# Substitutions in a minibinder against an Actinomycetes cupin protein

The target is an (S)-ureidoglycine aminohydrolase cupin domain-containing protein from Actinomycetes, or possibly one domain of it.

Target sequence: MTDHLLAPNAVLQGADVALADNPLAPEDVVAGSPRSGIVSLAAVGDTEVGVWELGVGVVQDTEVDEAFVVLSGEATVDFADGTPSLELRAGSIGRLAAGARTTWTVRETLRKVYVA

Starting binder sequence: DEAAEIRRYERLFRRVVAEARRVMPEESFEQVIRDFERRYAEVLEAGTARAFRRFFRRLLRFQYLRKILFEVEAQ

Backbone model:
Amino acid sequence: MTDHLLAPNAVLQGADVALADNPLAPEDVVAGSPRSGIVSLAAVGDTEVGVWELGVGVVQDTEVDEAFVVLSGEATVDFADGTPSLELRAGSIGRLAAGARTTWTVRETLRKVYVA
Amino acid sequence: DEAAEIRRYERLFRRVVAEARRVMPEESFEQVIRDFERRYAEVLEAGTARAFRRFFRRLLRFQYLRKILFEVEAQ
């Protein structure tokens, strides 16, 4: 899909947005067989607004700088450096620092809107 | 300078695509690569470092491409 899914002066329902496949490196899937999806909706200034999803399972990652709002799902994010874990659910607003090494334990498919 | 920055991005993208196709963990990966190749043509036409930086920020949103980029840069 294109960069223009969310036109100016328009609205989408985040739960209904179709996502492109976001392939995971096999070595980063710790448990289960989760699938991830992502789509860019719009550019706002120098940032992008998009939707991201991760299915039930355990996945390791190295993050990029972003802010996000969780639309649905349930997950715990653990940090390798000992930063206190995040507990995510619908309505959670969070931030991830670039380079943070995380482990996502997804108990219910998690869908979020991100700004990065 | 801007020209040098652009040349670095061009080398990086070429290497990322080559590695992504080499590992090709599943069919959907090819579609992601093709989409980025199509968008890359637009970035070349724009010809600015800003366009390249935005392109790579989007590429980094894809977990496996981000991992490949970091591996390519470490070489």
């Amino acid at each position: 899909m294109t960069d223009h899914l969310l036109a100016p002066n328009a609205v989408l329902q985040g739960a209904d947005v179709a996502l492109a496949d976001n392939p995971l490196a096999p070595e980063d899937v710790v448990a289960g067989s989760p699938r991830s999806g992502i789509v860019s909706l719009a550019a706002v200034g120098d940032t992008e607004v998009g939707v991201w999803e991760l299915g039930v399972g355990v996945v390791q990652d190295t993050e990029v700088d972003e802010a996000f709002v969780v639309l649905s799902g349930e997950a715990t994010v653990d940090f390798a450096d000992g930063t206190p874990s995040l507990e995510l659910r619908a309505g959670s607003i969070g931030r991830l620092a670039a380079g943070a090494r995380t482990t996502w334990t997804v108990r219910e498919t998690l869908r979020k809107v991100y700004v990065a | 300078d801007e020209a040098a920055e652009i040349r670095r991005y061009e080398r990086l993208f070429r290497r990322v695509v080559a590695e992504a196709r080499r590992v090709m963990p599943e069919e959907s990966f090819e579609q992601v690569i093709r989409d980025f190749e199509r968008r890359y043509a637009e970035v070349l036409e724009a010809g600015t470092a800003r366009a390249f930086r935005r392109f790579f920020r989007r590429l980094l949103r894809f977990q496996y491409l981000r991992k490949i980029l970091f591996e390519v840069e470490a070489q």

All structures and binding effects described here are computed, and none has been measured.

## Glu26→Pro, Phe29→Tyr, Arg39→Gln, Phe62→Pro

Relative to the parent (the best binder so far), would Glu26→Pro, Phe29→Tyr, Arg39→Gln and Phe62→Pro be expected to raise or lower binding?

Lower it, most likely, and by a lot. In the parent, Glu26 and Arg39 form salt bridges with the target's Arg35 and Asp3, Phe29 rests on its Pro23, and Phe62 lies against its Asn22 and Ile38. None of the replacements holds a lasting contact, and the binder shifts position. The prolines may also distort their loops. The starting binder remains the parent.

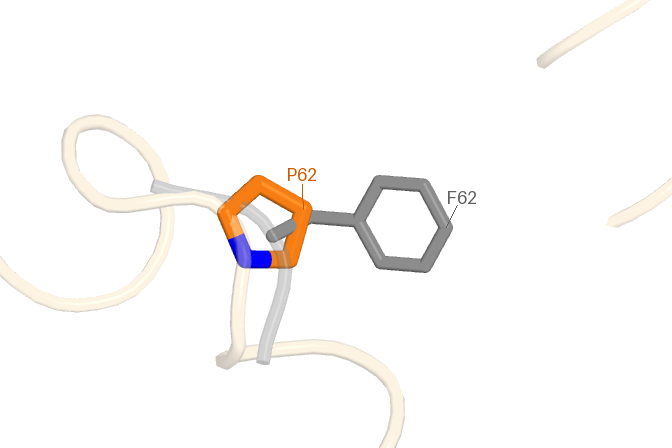
Phe62→Pro, with the old binder laid onto the new pose and the old side chain gray and the new orange; target residues, blue in close-ups, are too distant to be drawn here. Each close-up shows one of several predicted models, with close polar atoms joined by dashes; the text follows the consensus of the predictions, so the two can differ.

## Phe29→Tyr, Arg50→His, Arg61→Leu, Gln63→Arg

Do Phe29→Tyr, Arg50→His, Arg61→Leu and Gln63→Arg weaken the interaction with the target?

Yes, they are predicted to weaken it. Tyr29 leaves the target's Pro23, His50 only grazes its Asp46, and Leu61 stays against its Tyr114 but gives up Ile38 and a salt bridge to Glu66. The binder's Arg63 gains salt bridges to the target's Asp28 and Asp61, apparently without making up the difference. The mutant is dropped.

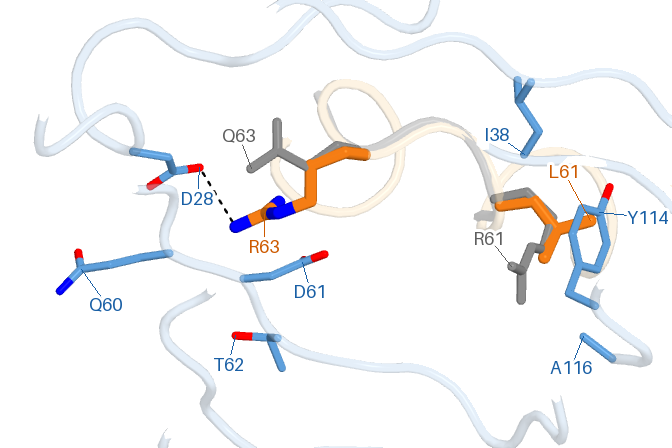
Gln63→Arg and Arg61→Leu, with the target's Asp28, Ile38, Asp61 and Tyr114.

## Arg39→Ala, Arg50→Gln, Arg54→Tyr, Arg57→Tyr

After Arg39→Ala, Arg50→Gln, Arg54→Tyr and Arg57→Tyr, does the binder attach better than before?

No, it is expected to attach less well. The binder loses its salt bridges from Arg39 to the target's Asp3 and from Arg50 to its Asp46, along with Arg57's hydrogen bond to the Asp46 backbone. Tyr54 makes only glancing contact. Removing so much positive charge probably suits this acidic surface poorly, and the parent stays.

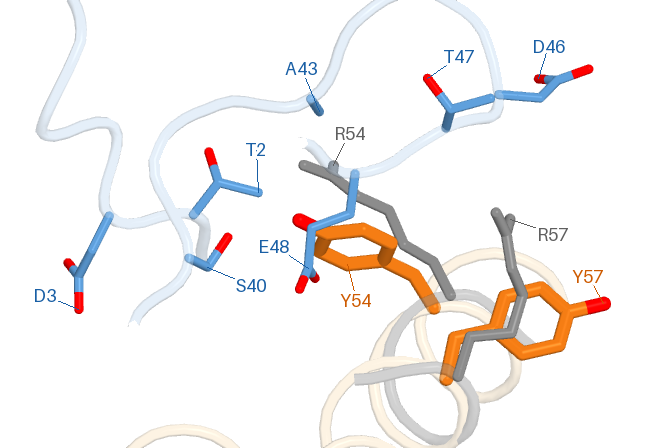
Arg54→Tyr and Arg57→Tyr near the target's Asp3, Ala43, Asp46 and Glu48.

## Phe29→Met, Val32→Phe, Arg50→Lys, Arg58→Lys

Would Phe29→Met, Val32→Phe, Arg50→Lys and Arg58→Lys be a step backward?

No, the prediction is more like standing still. In the binder's second helix, Met29 and Phe32 remain nonpolar and still cover the target's Pro23. Lys58 preserves arginine's salt bridges to the target's Asp3 and Glu48, though Lys50 lets go of its Asp46. Similar chemistry seems to do a similar job, and nothing is carried forward.

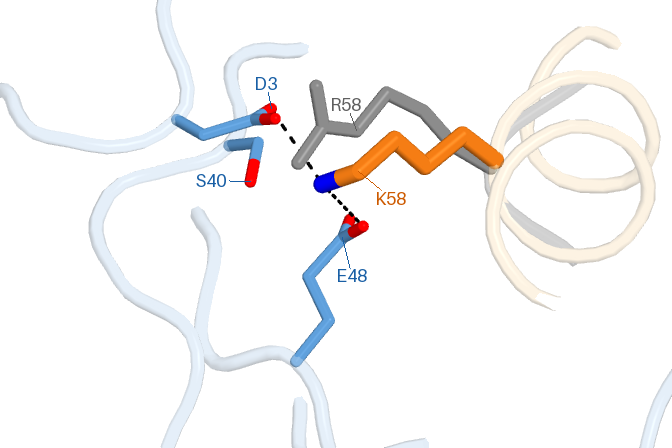
Arg58→Lys with the target's Asp3, Ser40 and Glu48.

## Glu26→Asn, Ser28→Asn, Arg54→Phe, Arg58→Asn

Do Glu26→Asn, Ser28→Asn, Arg54→Phe and Arg58→Asn leave binding unchanged?

No, predicted binding goes down. Asn26 removes a negative charge near the target's Asp21 but also the salt bridge to its Arg35, while Asn28 keeps the hydrogen bond to Asp21. Phe54 merely brushes the target, and Asn58 touches its Glu48 without the old salt bridges. Which loss matters is unresolved, and the parent is kept.

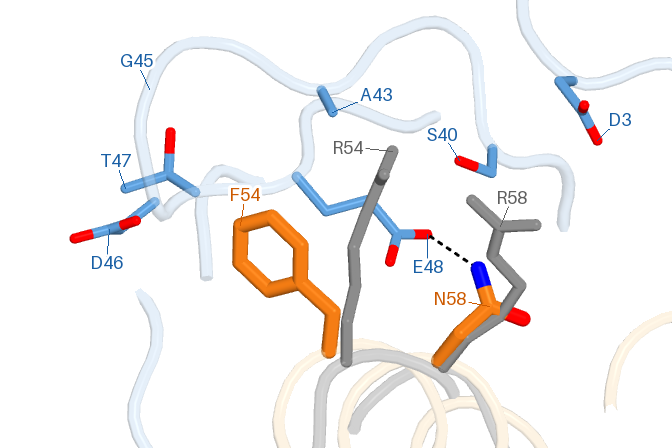
Arg58→Asn and Arg54→Phe with the target's Asp3, Asp46, Thr47 and Glu48.

## Arg50→Asn

How would Arg50→Asn change the interaction with the target?

It likely wouldn't change it. The parent's Arg50, in the third helix, pairs with Asp46 in a target loop, and the shorter, neutral asparagine finds no regular partner. This salt bridge appears dispensable, perhaps because water competes well for such charges. The substitution is not kept.

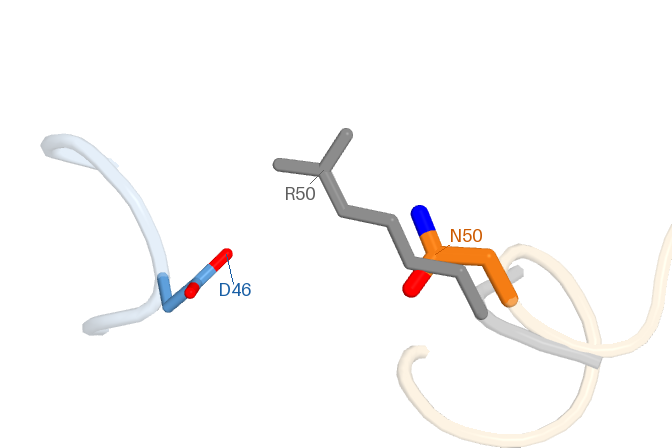
Arg50→Asn beside the target's Asp46.

## Arg61→Met

Relative to the parent, would Arg61→Met be expected to raise or lower binding?

Raise it, most likely. Arg61, at the end of the binder's third helix, lies against the target's Ile38 and Tyr114 and pairs with its Glu66. Methionine gives up the salt bridge and settles among the target's Val64, Tyr114 and Ala116. A flexible, uncharged chain probably fits this largely nonpolar patch better. The binder's Arg54 also comes to rest against the target's Ala43 and Glu48. This mutant becomes the parent.

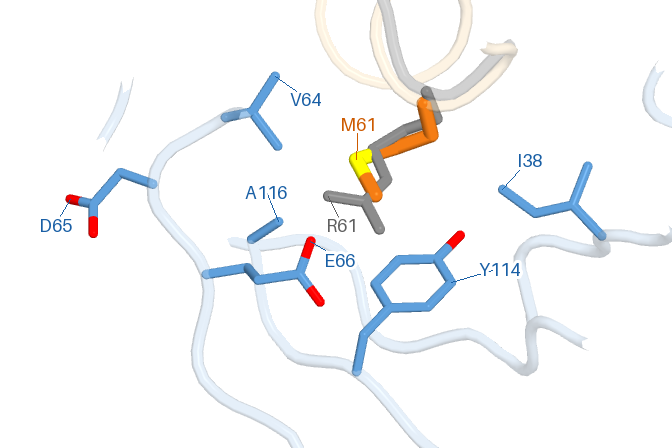
Arg61→Met with the target's Ile38, Val64, Glu66, Tyr114 and Ala116.

## Arg39→Asn, Arg57→Tyr, Arg58→Ser, Lys67→Asn

Do Arg39→Asn, Arg57→Tyr, Arg58→Ser and Lys67→Asn weaken the interaction?

Yes, severely, according to the prediction. Arg39 and Arg58 had formed salt bridges with the target's Asp3, Arg58 also with its Glu48, and Lys67 with its Glu27 and Asp28. Ser58 and Asn67 offer only neutral hydrogen bonds, and Tyr57 moves from the target's Asp46 toward its Val64. Losing charge pairing across several acidic patches plausibly explains the fall. The Met61 parent stays.

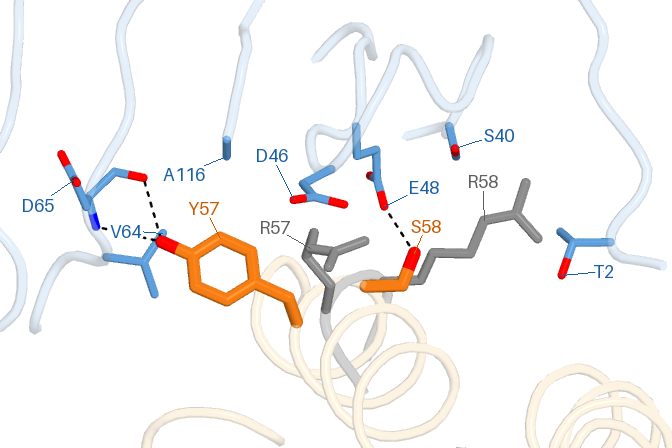
Arg58→Ser and Arg57→Tyr with the target's Asp46, Glu48, Val64 and Ala116.

## Arg54→Tyr, Met61→Val, Phe62→Leu, Tyr64→Trp

After Arg54→Tyr, Met61→Val, Phe62→Leu and Tyr64→Trp, does the binder attach better?

No, it is predicted to attach far less well. The mutant cannot be placed reliably on the target, so its contacts are unknown. In the parent, Arg54 pairs with the target's Glu48, Met61 and Phe62 cover the patch around its Tyr114 and Ile38, and Tyr64 lies along its Pro23 to Ala25. Smaller side chains at 61 and 62 may leave that patch underfilled. The mutant is discarded.

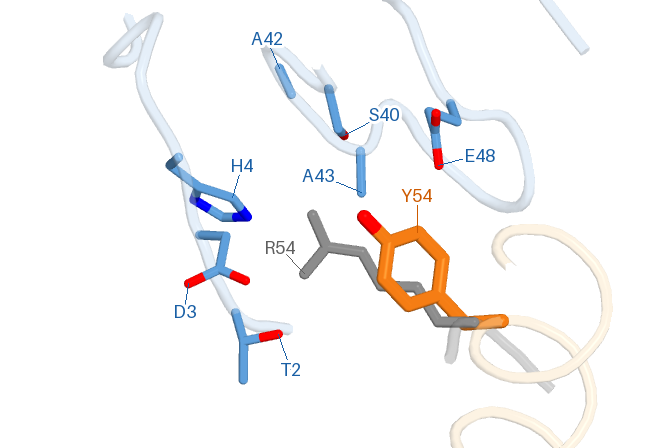
Arg54→Tyr with the target's Asp3, Ala43 and Glu48.

## Phe29→Trp, Arg54→Phe, Phe62→His, Tyr64→Leu

Would Phe29→Trp, Arg54→Phe, Phe62→His and Tyr64→Leu be a step backward?

Yes, modelled binding worsens sharply. Trp29 still meets the target's Pro23 and His62 its Ile38, although histidine is a more polar partner. Phe54 lies against the target's Glu48 but cannot form arginine's salt bridge, and Leu64 retains Ala25 while losing Pro23 and Leu24. With so much contact surviving, the size of the drop is only partly explained. The parent is unchanged.

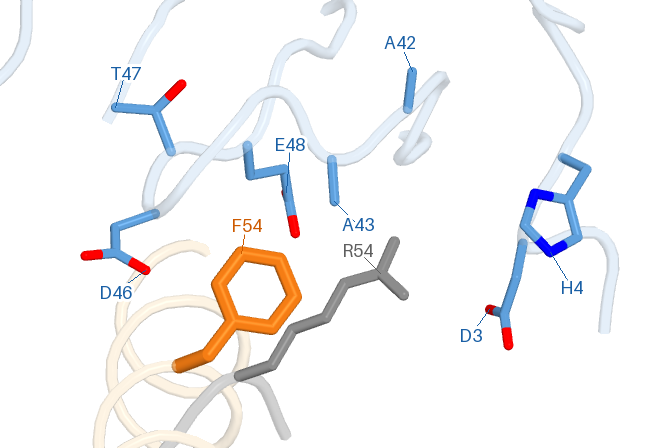
Arg54→Phe with the target's Ala43, Asp46, Thr47 and Glu48.

## Arg66→Leu

Does Arg66→Leu leave binding unchanged?

No, predicted binding goes down steeply, and no trustworthy placement emerges. Arg66, in the binder's fourth helix, forms a salt bridge with the target's Asp61, hydrogen-bonds to its Thr62 backbone and leans on its Val64. Leucine can supply neither polar interaction. Since nothing else is substituted, this arginine looks like an anchor, and it is retained.

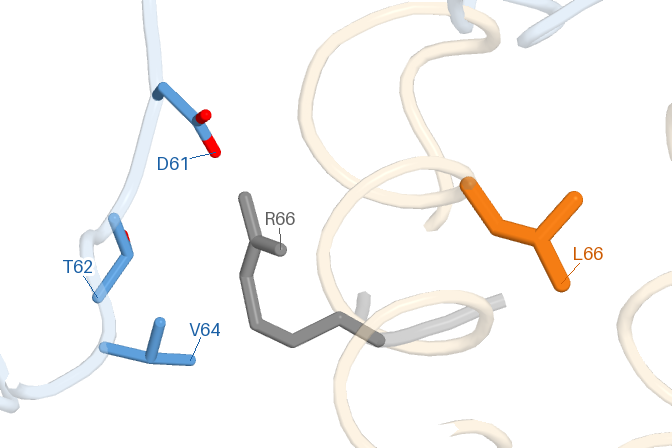
Arg66→Leu, laid onto the parent's pose, with the target's Asp61, Thr62 and Val64.

## Leu60→Pro

How would Leu60→Pro change the interaction with the target?

It is predicted to weaken it greatly. Leucine and proline both only skim the target's Val64, so direct contact explains little. Proline lacks a backbone NH and may distort the end of the binder's third helix. Consistent with that, Arg54 in the same helix loses its salt bridge to the target's Glu48. Leu60 stays in the parent.

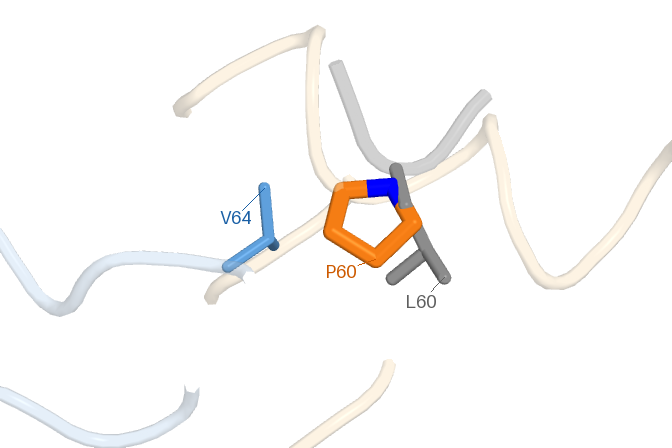
Leu60→Pro beside the target's Val64.

## Phe36→Glu, Arg57→Glu, Leu60→Ile, Met61→Ile

Would Phe36→Glu, Arg57→Glu, Leu60→Ile and Met61→Ile be expected to raise or lower binding?

Lower it drastically, most likely, with no dependable binding position. The parent's Phe36 touches the target's Met1, and its Arg57 lies beside the target's Asp46 and Glu48, which would probably repel a glutamate. Branched isoleucine may also fit the target's Tyr114 patch less well than methionine does. These explanations cannot be separated, and the mutant is dropped.

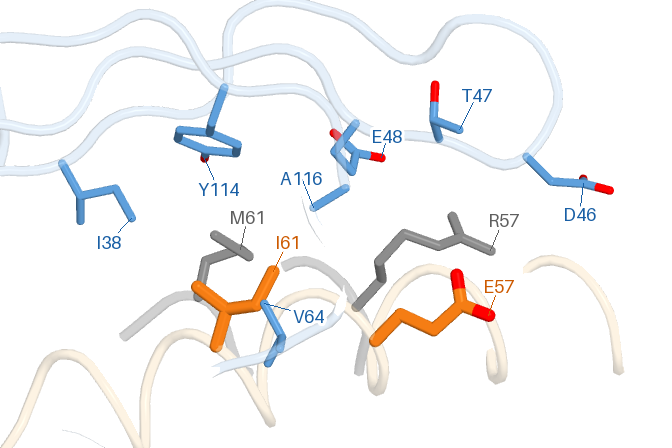
Met61→Ile and Arg57→Glu, laid onto the parent's pose, with the target's Asp46, Glu48, Val64 and Tyr114.

## Phe36→Tyr, Arg39→Asn, Phe62→Val, Tyr64→Ser

Do Phe36→Tyr, Arg39→Asn, Phe62→Val and Tyr64→Ser weaken the interaction?

Yes, a large weakening is predicted. Tyr36 leaves the target's Met1, and Asn39 loses the salt bridge to its Asp3. Val62 no longer reaches the target's Ile38, and Ser64 scarcely meets the Pro23 to Ala25 stretch that tyrosine covered. Replacing these rings with small side chains probably sacrifices buried surface. The parent stands.

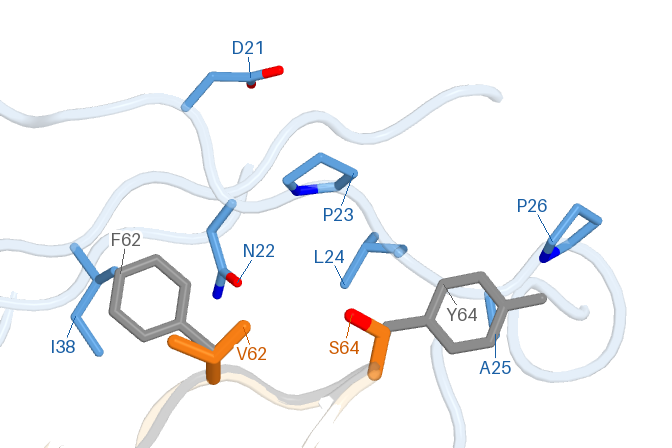
Tyr64→Ser and Phe62→Val with the target's Asn22, Pro23, Ala25 and Ile38.

## Tyr40→Phe, Leu60→Val, Tyr64→Trp, Phe70→Arg

After Tyr40→Phe, Leu60→Val, Tyr64→Trp and Phe70→Arg, does the binder attach better?

Yes, it is expected to attach better. Phe70 had no lasting partner, whereas Arg70 reaches from the fourth helix to hydrogen-bond with the backbone of the target's Thr62 and Glu63. Trp64 touches the target's Pro23 alone, while the binder's Phe29 and Met24 now meet its Leu24 and Ala25, respectively. Positions 40 and 60 remain remote or marginal. The new hydrogen bonds and rearranged packing may both help, but no substitution can be credited alone. This mutant becomes the parent.

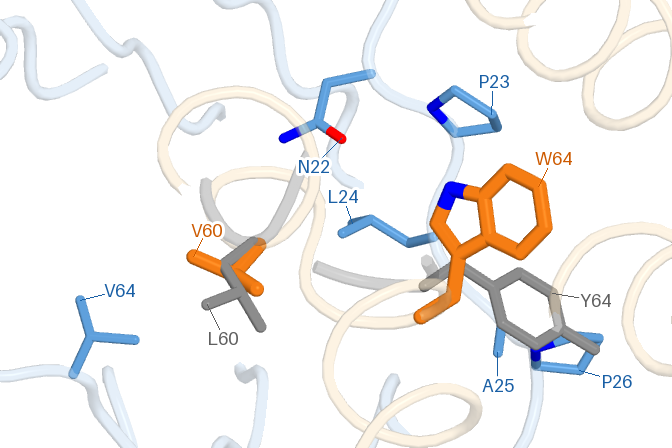
Tyr64→Trp and Leu60→Val with the target's Pro23, Leu24, Ala25 and Val64.

## Phe29→Tyr, Arg54→Lys, Phe62→Tyr, Gln63→Arg

Would Phe29→Tyr, Arg54→Lys, Phe62→Tyr and Gln63→Arg be a step backward?

Yes, a long one in predicted binding. Tyr29 keeps only Pro23 of the target's Pro23 to Ala25 stretch, and Tyr62 keeps its Ile38 but loses Asn22. Lys54 abandons the target's Asp3 and Glu48 for its Gly45 and Asp46. Arg63 gains a salt bridge to the target's Asp61 but loses the hydrogen bond to its Asp28. Even related side chains seem able to upset the fit, and the parent is kept.

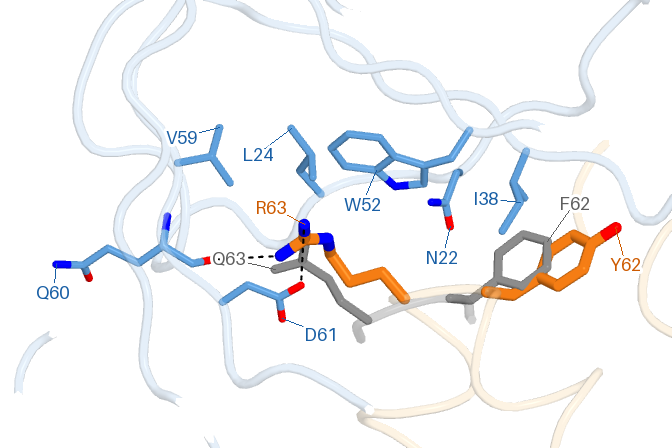
Gln63→Arg and Phe62→Tyr with the target's Asn22, Leu24, Ile38 and Asp61.

## Arg58→Asn

Does Arg58→Asn leave binding unchanged?

Yes, essentially unchanged in the prediction. Arg58 pairs with the target's Asp3 and lies against its Ser40 and Glu48. Asparagine loses the salt bridge but hydrogen-bonds to Ser40 and Glu48, which may compensate. A charge seems optional here, at least in this parent, and the substitution is not adopted.

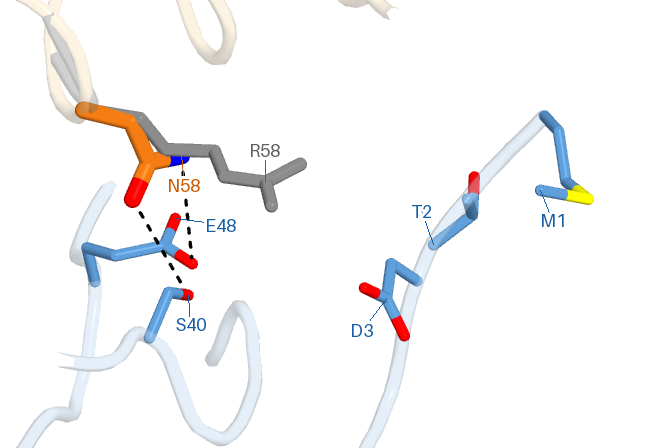
Arg58→Asn with the target's Asp3, Ser40 and Glu48.

## Asp35→Glu, Arg50→Gln, Met61→Arg, Gln63→His

How would Asp35→Glu, Arg50→Gln, Met61→Arg and Gln63→His change the interaction?

They are predicted to weaken it. The binder's positions 35 and 50 have little or no contact before or after, and His63 hydrogen-bonds to the target's Asp28 and Asp61. Arg61 recovers the salt bridge to the target's Glu66 but loses its Ala116. Since methionine outperformed arginine here as a lone substitution, that reversal is a likely contributor. The mutant is set aside.

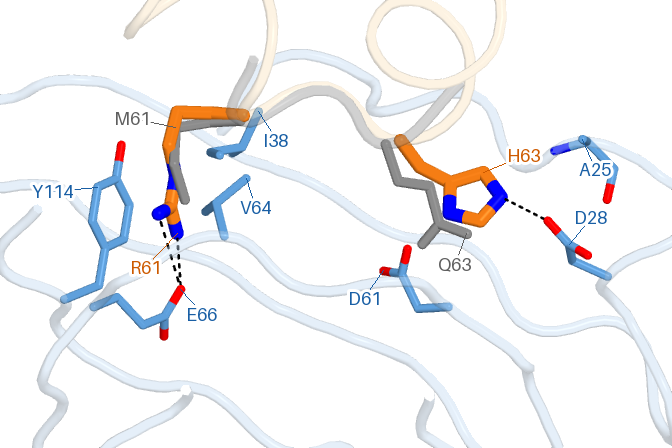
Gln63→His and Met61→Arg with the target's Asp28, Asp61, Glu66 and Tyr114.

## Phe29→Met, Val32→Met, Arg54→Tyr, Gln63→Tyr

Would Phe29→Met, Val32→Met, Arg54→Tyr and Gln63→Tyr be expected to raise or lower binding?

Lower it considerably, most likely. Met29 keeps the target's Pro23 but loses its Leu24 and Ala25, and Met32 leaves Pro23. Tyr54 forfeits the salt bridge to the target's Glu48, while Tyr63 loses glutamine's hydrogen bonds to its Asp28 and Gln60 backbone. Thinner packing and lost polar contacts probably add up, and the parent stays.

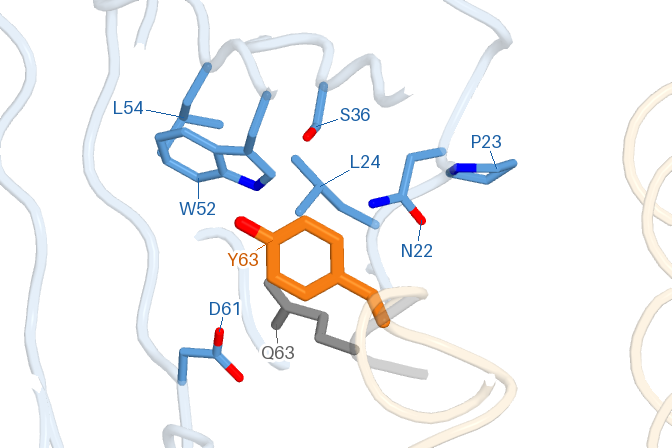
Gln63→Tyr with the target's Asn22, Leu24 and Asp61.

## The final design

The best design carries Arg61→Met together with Tyr40→Phe, Leu60→Val, Tyr64→Trp and Phe70→Arg. It is predicted to bind better than the starting binder, with a confidently modelled interface.

Final binder sequence: DEAAEIRRYERLFRRVVAEARRVMPEESFEQVIRDFERRFAEVLEAGTARAFRRFFRRLVMFQWLRKILREVEAQ

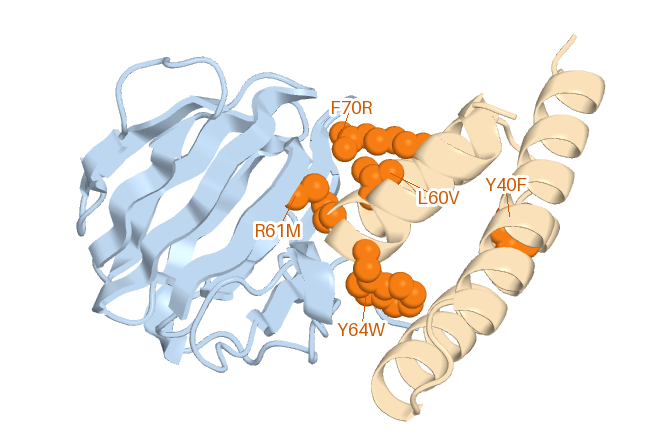
The final complex, with the target pale blue, the binder pale orange and side chains that differ from the start as orange spheres.

## What does this target want from a binder?

The predictions favor a nonpolar center bordered by positive charges. Single substitutions give the clearest evidence: methionine is preferred to arginine at binder position 61, against the target's Ile38, Val64, Tyr114 and Ala116, and the binder's Arg66 appears to anchor the target's Asp61 and Thr62.

Combined substitutions give less certain guidance. They favor keeping the binder's Phe62 against the target's Ile38, and nonpolar side chains at binder positions 29 and 32, with a large ring at 64, around the target's Pro23. They also favor Arg54 and Arg57 facing the target's Asp3, Asp46 and Glu48, Gln63 and Lys67 facing its Asp28, and Arg70 reaching the backbone of its Thr62 and Glu63. Binder positions 50 and 58 each tolerate asparagine, so not every salt bridge needs preserving.

The predictions argue against proline at binder position 60 and leucine at 66. More tentatively, they disfavor shrinking the rings at 62 and 64, placing negative charge near the target's acidic residues, and removing several positive charges at once.